# Swaps in a nanobody against Cas2

The nanobody covered a helix, a neighboring strand edge and part of a second helix on its target, the bacterial CRISPR-associated protein Cas2. All structures and binding effects here were computed rather than measured.

Target: MAVYCISYDLKSDEYKNLIEAIKAYGLWWHQSESTWFIETTQTAKQILENLKVFLKSGDKLIIIQVKQHWCALGHTEKEYDWMKSRKF

Starting nanobody: EVQLVESGGGVVQPGGSLRLSCAASGFTLSRYHLYWYRQAAGIERELIAAISRRGITLYVDSVKGRFTISRDNSENTMYLQMNSLRAEDTGLYYCARARYSDDDDDDEHVGALSWGQGTLVTVSS

Predicted structure:
């Protein structure tokens, strides 16, 4: 298992399909407007291949594997508990 | 009340096929993101396929092209069609539902799952 940060910048407001594709990973945290965390057995390349079909020309997407040492501020207890429960 | 019941598991030879069913009760299946996970001996559950509320599908590479997730809203049932089965496909297969039926624009912001009981698939010669 690995945990990834997904961040995007879309040229249009047409992000619904991308969001549903991220939620299809099952274990997700919508940390801020365009930033998500997921836990999956997939690699960053595999995640990119799955998500890129929902992007248009000029859209940006990055997928970064993250480590267990994290800090955060301004979130709810359920959000913190989600991240604490991950297997890195 | 809210229940997910898997069925259709069994023993099959390599190269064979099985169709798993996940019967839902206590909720309308089409309102939720839905998932198949599997658990091989000594390994944690892993996602293998998903279908979003709007029909977007996801497969992990090890099953892509061999497995097909689908749902029948009139039967309130999700399916996993498994073709070209291999020994490494042996395990307990669980269906799961997203805990929340909408995108959760309120204070939740996290995905969580509700699980079925599992059905055993054994691929052996």
């Amino acid at each position: 298992m690995a945990v990834y940060c997904i961040s995007y910048d879309l040229k249009s407001d047409e992000y619904k399909n991308l969001i549903e594709a991220i939620k299809a990973y099952g274990l997700w945290w919508h940390q801020s407007e365009s930033t998500w965390f997921i836990e999956t057995t997939q690699t960053a390349k595999q995640i990119l291949e799955n998500l890129k079909v929902f992007l248009k020309s000029g859209d940006k997407l990055i997928i970064i594997q993250v480590k267990q040492h994290w800090c955060a501020l301004g979130h709810t207890e359920k959000e913190y508990d989600w991240m604490k429960s991950r297997k890195f | 009340e809210v229940q997910l019941v898997e069925s259709g598991g069994g023993v099959v030879q390599p190269g064979g096929s099985l169709r798993l069913s996940c019967a839902a009760s206590g909720f309308t299946l089409s309102r939720y993101h839905l998932y198949w996970y599997r658990q091989a001996a000594g390994i944690e559950r892993e996602l293998i396929a998903a279908i979003s509320r709007r029909g977007i599908t996801l497969y992990v590479d090890s099953v892509k092209g061999r497995f097909t997730i689908s749902r029948d809203n009139s039967e309130n049932t999700m399916y996993l069609q498994m073709n070209s089965l291999r020994a490494e496909d042996t395990g307990l297969y669980y269906c799961a539902r997203a805990r929340y039926s909408d995108d959760d624009d309120d204070d939740e912001h996290v995905g969580a799952l509700s699980w079925g009981q599992g059905t055993l698939v054994t691929v052996s010669s």

Numbering ran sequentially along each chain, with no antibody scheme. The binder's CDR1 and CDR2 loops lay around target E20 to Y25, while CDR3 followed target W28 to H30 and reached W82.

## Variant 1

The predicted outcome of A to S at position 50 and Y to W at position 59, both in CDR2, was no real change in binding. Serine traded packing on target A24 for a hydrogen bond to its backbone, and position 59 remained peripheral. Neither swap was kept.

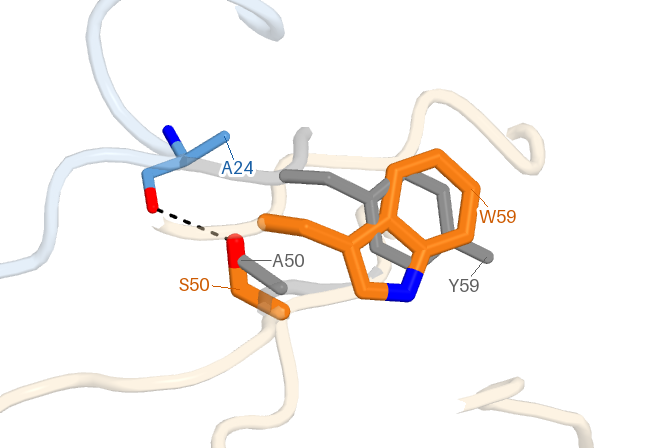
A50S and Y59W with target A24, showing old side chains in gray, new ones in orange and target residues in blue. Here and below, any dashes link polar atoms that lie close in one sampled model; a bond that most other predictions lack is treated as absent in the text.

## Variant 2

With A to V at position 50 and G to F at position 111, modelled binding was far looser than the starting design's. No reliable pose emerged. Binder A50 had rested on target A24, and G111 in CDR3 had paired backbones with target W28, so either site may have lacked room.

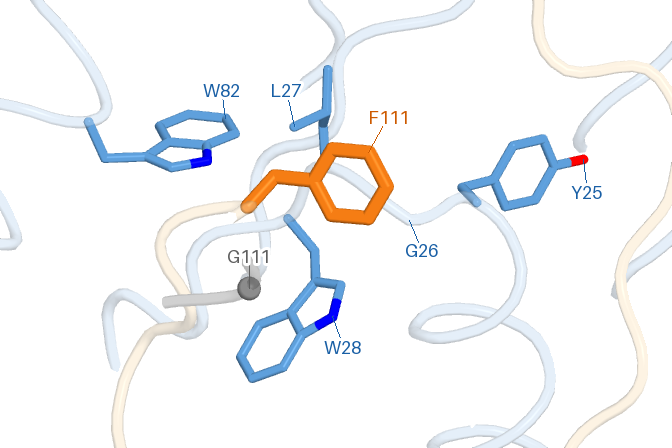
G111F laid onto the earlier design's pose, with target Y25, G26, L27, W28 and W82.

## Variant 3

Swapping D to Y at position 103 and A to H at position 112, in CDR3, diminished predicted binding. Tyrosine gave up a salt bridge to target K23 and found no steady partner, while histidine only grazed target G26 and W82. The lost charge pairing may have contributed.

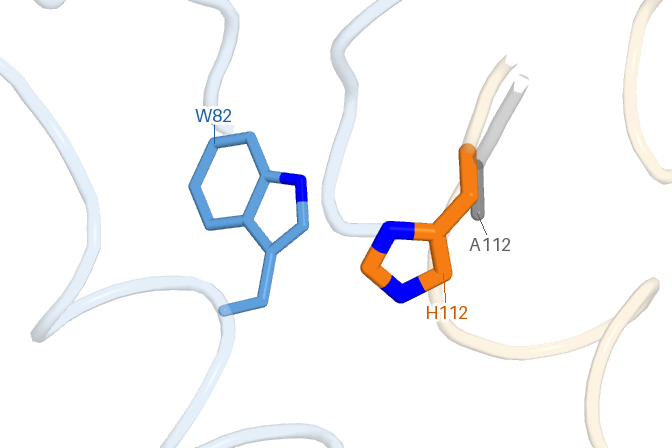
A112H with target W82.

## Variant 4

H to F at position 33, D to L at position 107 and A to L at position 112 were expected to leave the nanobody better able to bind. In CDR1, F33 kept contact with target E20 and K23 and added A24. L112 settled against target W82, whereas alanine had only brushed G26. Position 107 had no steady contact before or after.

Added hydrophobic packing plausibly helped, though no swap was isolated. This became the best design so far.

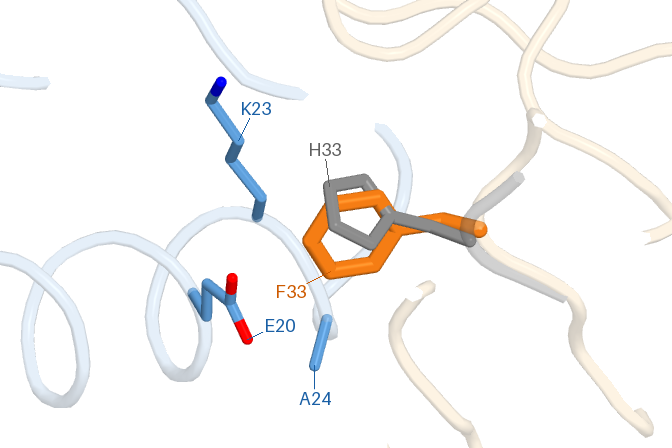
H33F with target E20, K23 and A24.

## Variant 5

For Y to T at position 35 and A to L at position 50, the computed outcome was a large loss of binding against variant 4. The binder could not be placed reliably. Its Y35 had hydrogen-bonded to the target's K23 backbone and covered A24 and G26. Threonine was perhaps too short for that, and leucine may have crowded target A24.

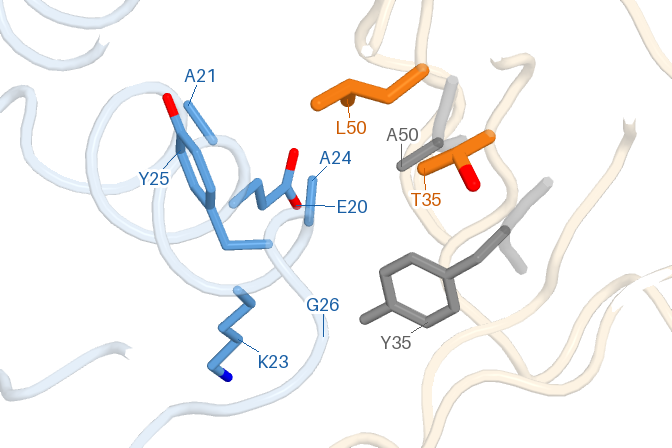
Y35T and A50L with target E20, A21 and K23 to G26.

## Variant 6

With Y to I at position 35, I to N at position 56 and V to Y at position 110, predicted binding was much weaker. The old residues had touched target A24, E20 and W82, respectively, among others. Without a dependable new pose, the cause stayed unresolved.

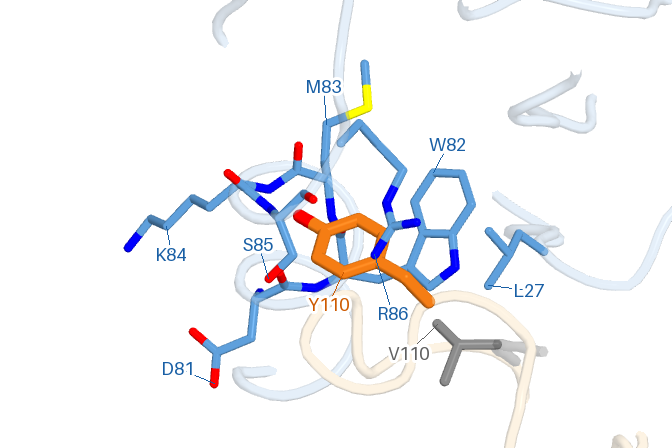
V110Y laid onto the earlier design's pose, with target L27 and D81 to R86.

## Variant 7

Swapping I to F at position 56 and E to Y at position 108 enhanced modelled binding. In CDR2, isoleucine had touched target E20, and the phenyl ring also reached target A21 and F54. In CDR3, Y108 gave up a salt bridge to target K78, instead pairing backbones with target H30 and leaning on Q31.

These gains apparently outweighed the losses, which included binder L58's contact with target Y25. Both swaps were carried forward.

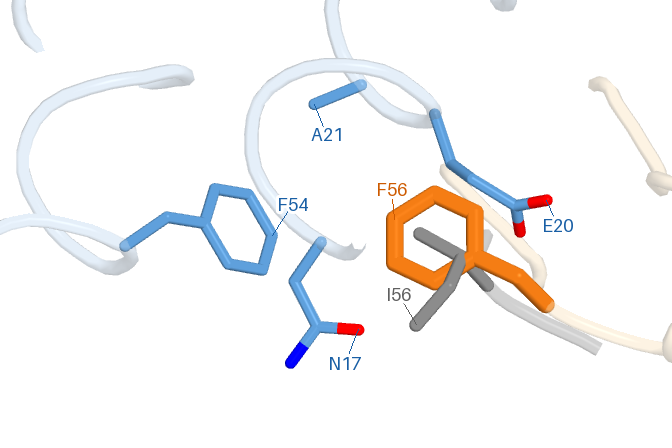
I56F with target N17, E20, A21 and F54.

## Variant 8

Y to I at position 35, F to L at position 56 and V to W at position 110 were predicted to leave the nanobody far less able to bind than variant 7. No trustworthy pose was found. Removing aromatic rings from the target helix, or adding bulk beside target W29 and W82, could have been responsible.

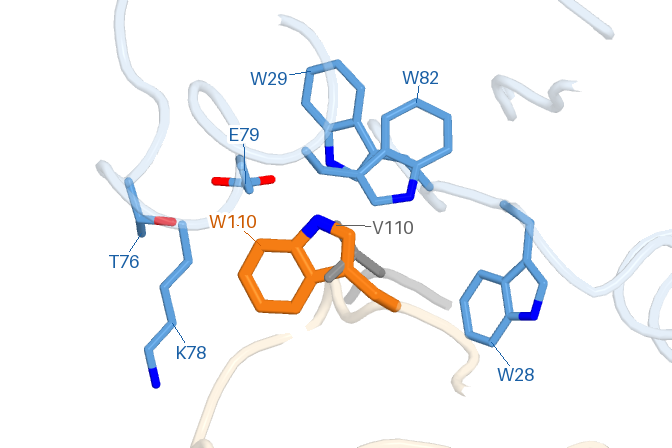
V110W with target W28, W29, T76, K78, E79 and W82.

## Variant 9

The predicted outcome of R to E at position 99, Y to H at position 100 and H to T at position 109 was a gain in binding. All lay in CDR3. H100 rested against target W28, whereas tyrosine had only skimmed K78. T109 preserved the contacts with target W28 and H30, and position 99 still had no steady partner.

Binder D106 also gained packing on target W28 and a backbone hydrogen bond to H30, suggesting a better-seated loop. All three swaps entered the best design so far.

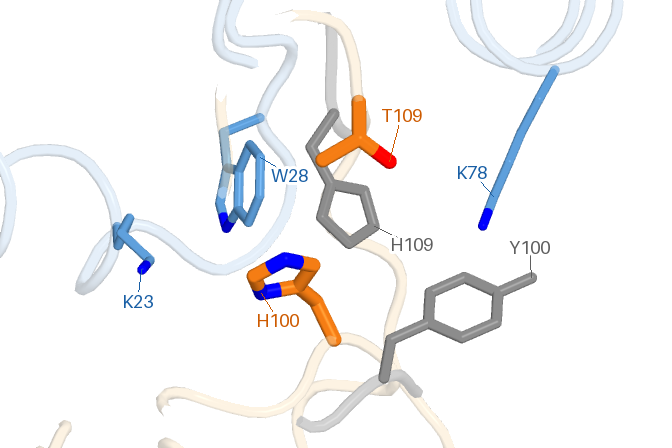
H109T and Y100H with target K23, W28 and K78.

## Variant 10

With L to I at position 58, D to E at position 106 and V to W at position 110, computed binding was far looser than variant 9's. D106 had formed a salt bridge with target K23, hydrogen-bonded to H30 and nestled against W28 and W36. The longer glutamate merely brushed target H30, a plausible cause, since W110 kept valine's partners and I58 added target A21.

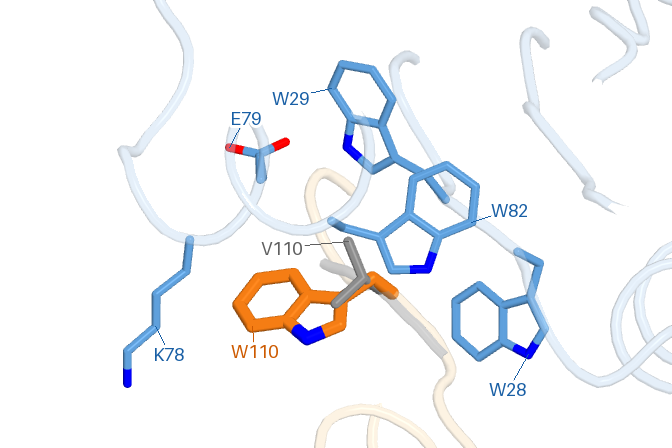
V110W with target W28, W29, K78, E79 and W82.

## Variant 11

Swapping D to E at position 106 and L to I at position 112 sharply diminished predicted binding. Glutamate again lost aspartate's network despite sharing its charge. Isoleucine, which branches nearer the backbone, lost leucine's contact with target W82, and the whole pose shifted.

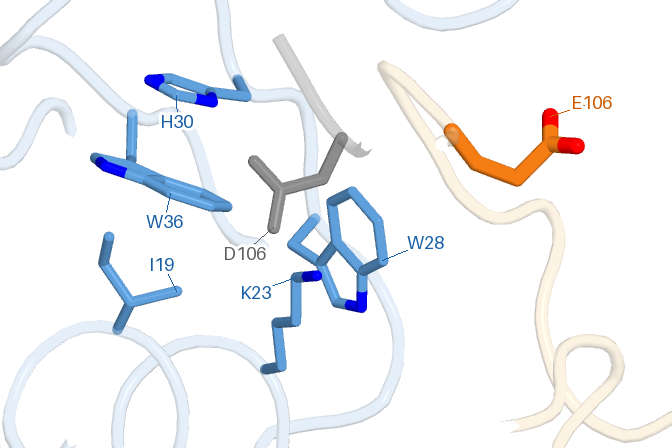
D106E with target I19, K23, W28, H30 and W36.

## Variant 12

R to K at position 54, G to A at position 111 and L to Y at position 113 were expected to leave the nanobody much less able to bind. In CDR2, lysine lost arginine's salt bridge to target E20, although binder R53 gained one. A111 kept its backbone bond to target W28, while Y113 lost target L27 and hydrogen-bonded to the G26 backbone. These mixed changes did not clearly explain so large a drop.

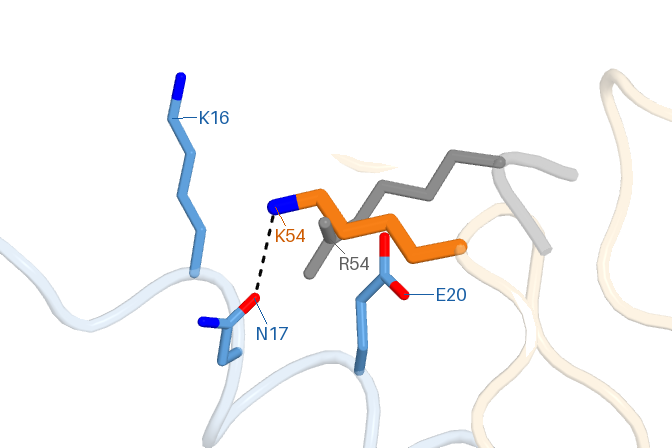
R54K with target K16, N17 and E20.

## Variant 13

The modelled outcome of F to W at position 56 and L to I at position 107 was a loss of binding. Tryptophan exchanged target E20 for A24, while I107 kept the contacts leucine by then made with target H30, S32 and E33. Framework hydrogen bonds to target Y25 and M1 disappeared, so the larger ring may have nudged the binder.

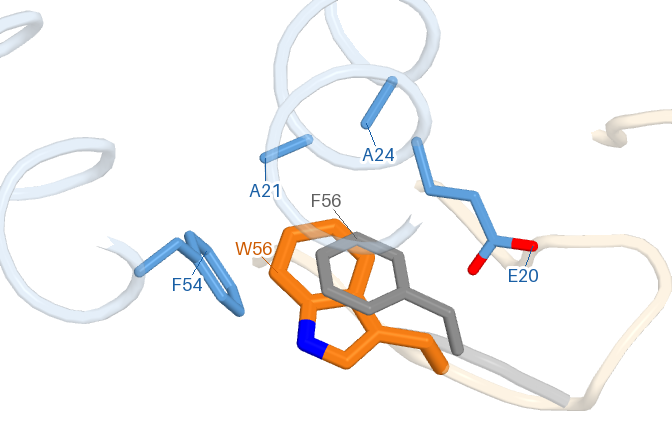
F56W with target E20, A21, A24 and F54.

## Variant 14

With D to N at position 106 and L to T at position 107, predicted binding was far weaker. Asparagine, similar in size to aspartate but neutral, only grazed target H30, and threonine lost target E33. Alongside the glutamate variants, this suggested that both charge and length mattered at position 106.

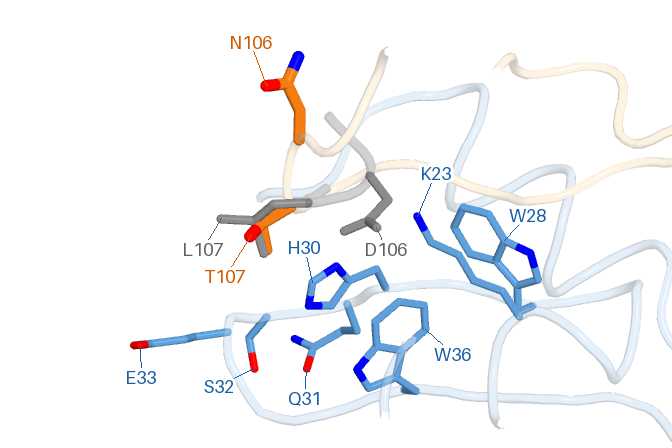
D106N and L107T with target K23, W28, H30 to E33 and W36.

## Variant 15

Swapping F to A at position 33, T to H at position 109 and V to F at position 110 greatly reduced computed binding. Alanine lost the ring's contacts with target E20, K23 and A24, probably leaving a gap. H109 kept the backbone bond to target H30 but lost W28, while F110 retained valine's partners.

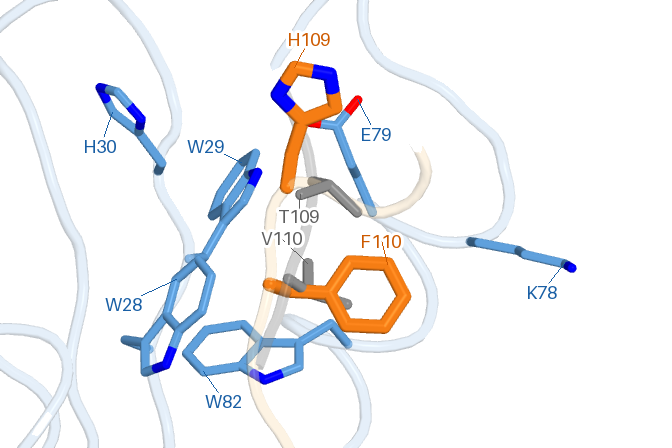
V110F and T109H with target W28 to H30, K78, E79 and W82.

## Variant 16

F to H at position 33, T to H at position 109 and L to P at position 112 were predicted to leave the nanobody far less able to bind. H33 touched only target K23, P112 lost target W82, and H109's backbone pairing moved from target H30 to W28. The pose shifted, perhaps because rigid proline reshaped CDR3.

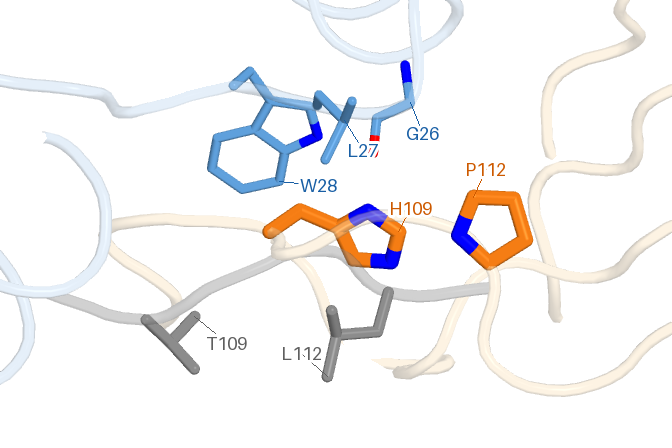
T109H and L112P with target G26, L27 and W28, the old binder laid onto the new pose.

## Variant 17

For R to S at position 54, F to I at position 56 and T to H at position 109, the predicted outcome was a loss of binding. Serine offered target E20 a hydrogen bond in place of a salt bridge. Isoleucine gained target N17 but lost A21 and F54, and histidine's packing went to target E79 instead of W28. Thinner coverage of the helix around target E20 possibly contributed.

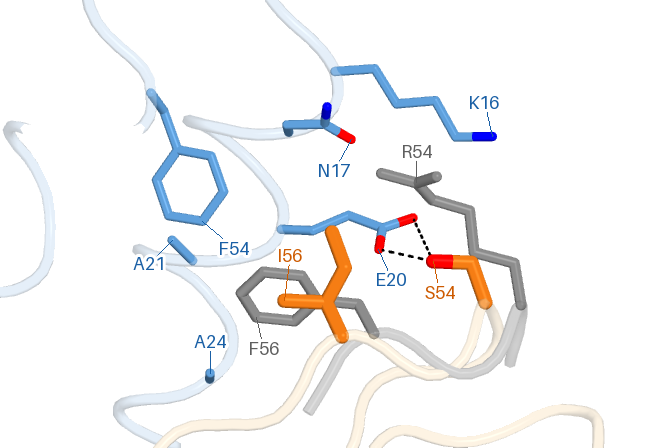
F56I and R54S with target K16, N17, E20, A21, A24 and F54.

## Variant 18

With Y to W at position 35, L to I at position 58 and Y to N at position 108, modelled binding was much looser. W35 hydrogen-bonded to the target backbone at A24 instead of K23, and I58 added target A21. N108 lost target H30 and Q31, and binder D106 lost its salt bridge, suggesting that CDR3 had become partly unseated.

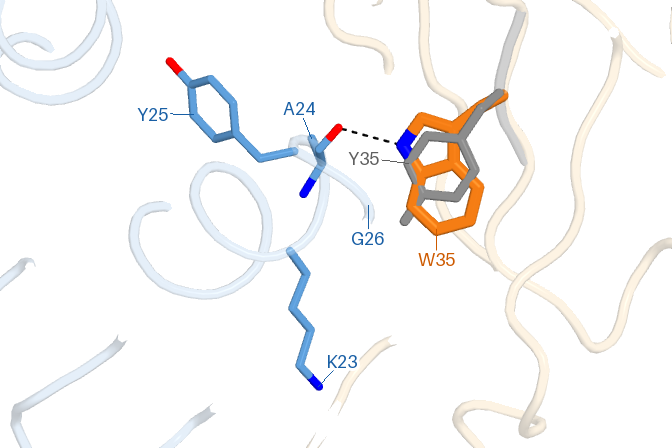
Y35W with target K23, A24, Y25 and G26.

## The final design and what this target wants

Variant 9 was the best overall, predicted to bind far better than the start. It carried F33, F56, E99, H100, L107, Y108, T109 and L112.

Final nanobody: EVQLVESGGGVVQPGGSLRLSCAASGFTLSRYFLYWYRQAAGIERELIAAISRRGFTLYVDSVKGRFTISRDNSENTMYLQMNSLRAEDTGLYYCARAEHSDDDDDLYTVGLLSWGQGTLVTVSS

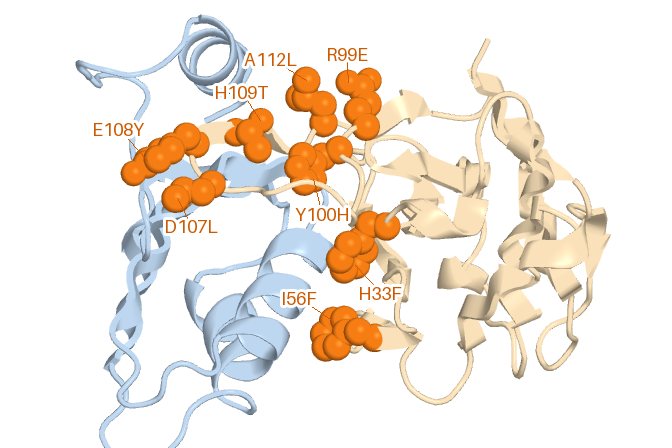
The final complex, with the target pale blue, the binder pale orange and side chains that differ from the start as orange spheres.

Swaps always came in groups, so preferences at single positions remained inferences. Over the target helix from E20 to Y25, the predictions favored phenylalanine at binder positions 33 and 56, tyrosine at 35, a small residue at 50, and arginine at 54 to pair with target E20.

Along the target strand, they favored backbone pairing through binder Y108, T109 and G111, with H100 against target W28 and a short, charged aspartate at 106 beside target K23. Binder V110 and L112 supplied aliphatic packing on target W82.

The predictions disfavored designs that replaced binder Y35, lengthened or neutralized D106, enlarged G111, or put valine or leucine at 50 or an aromatic ring at 110.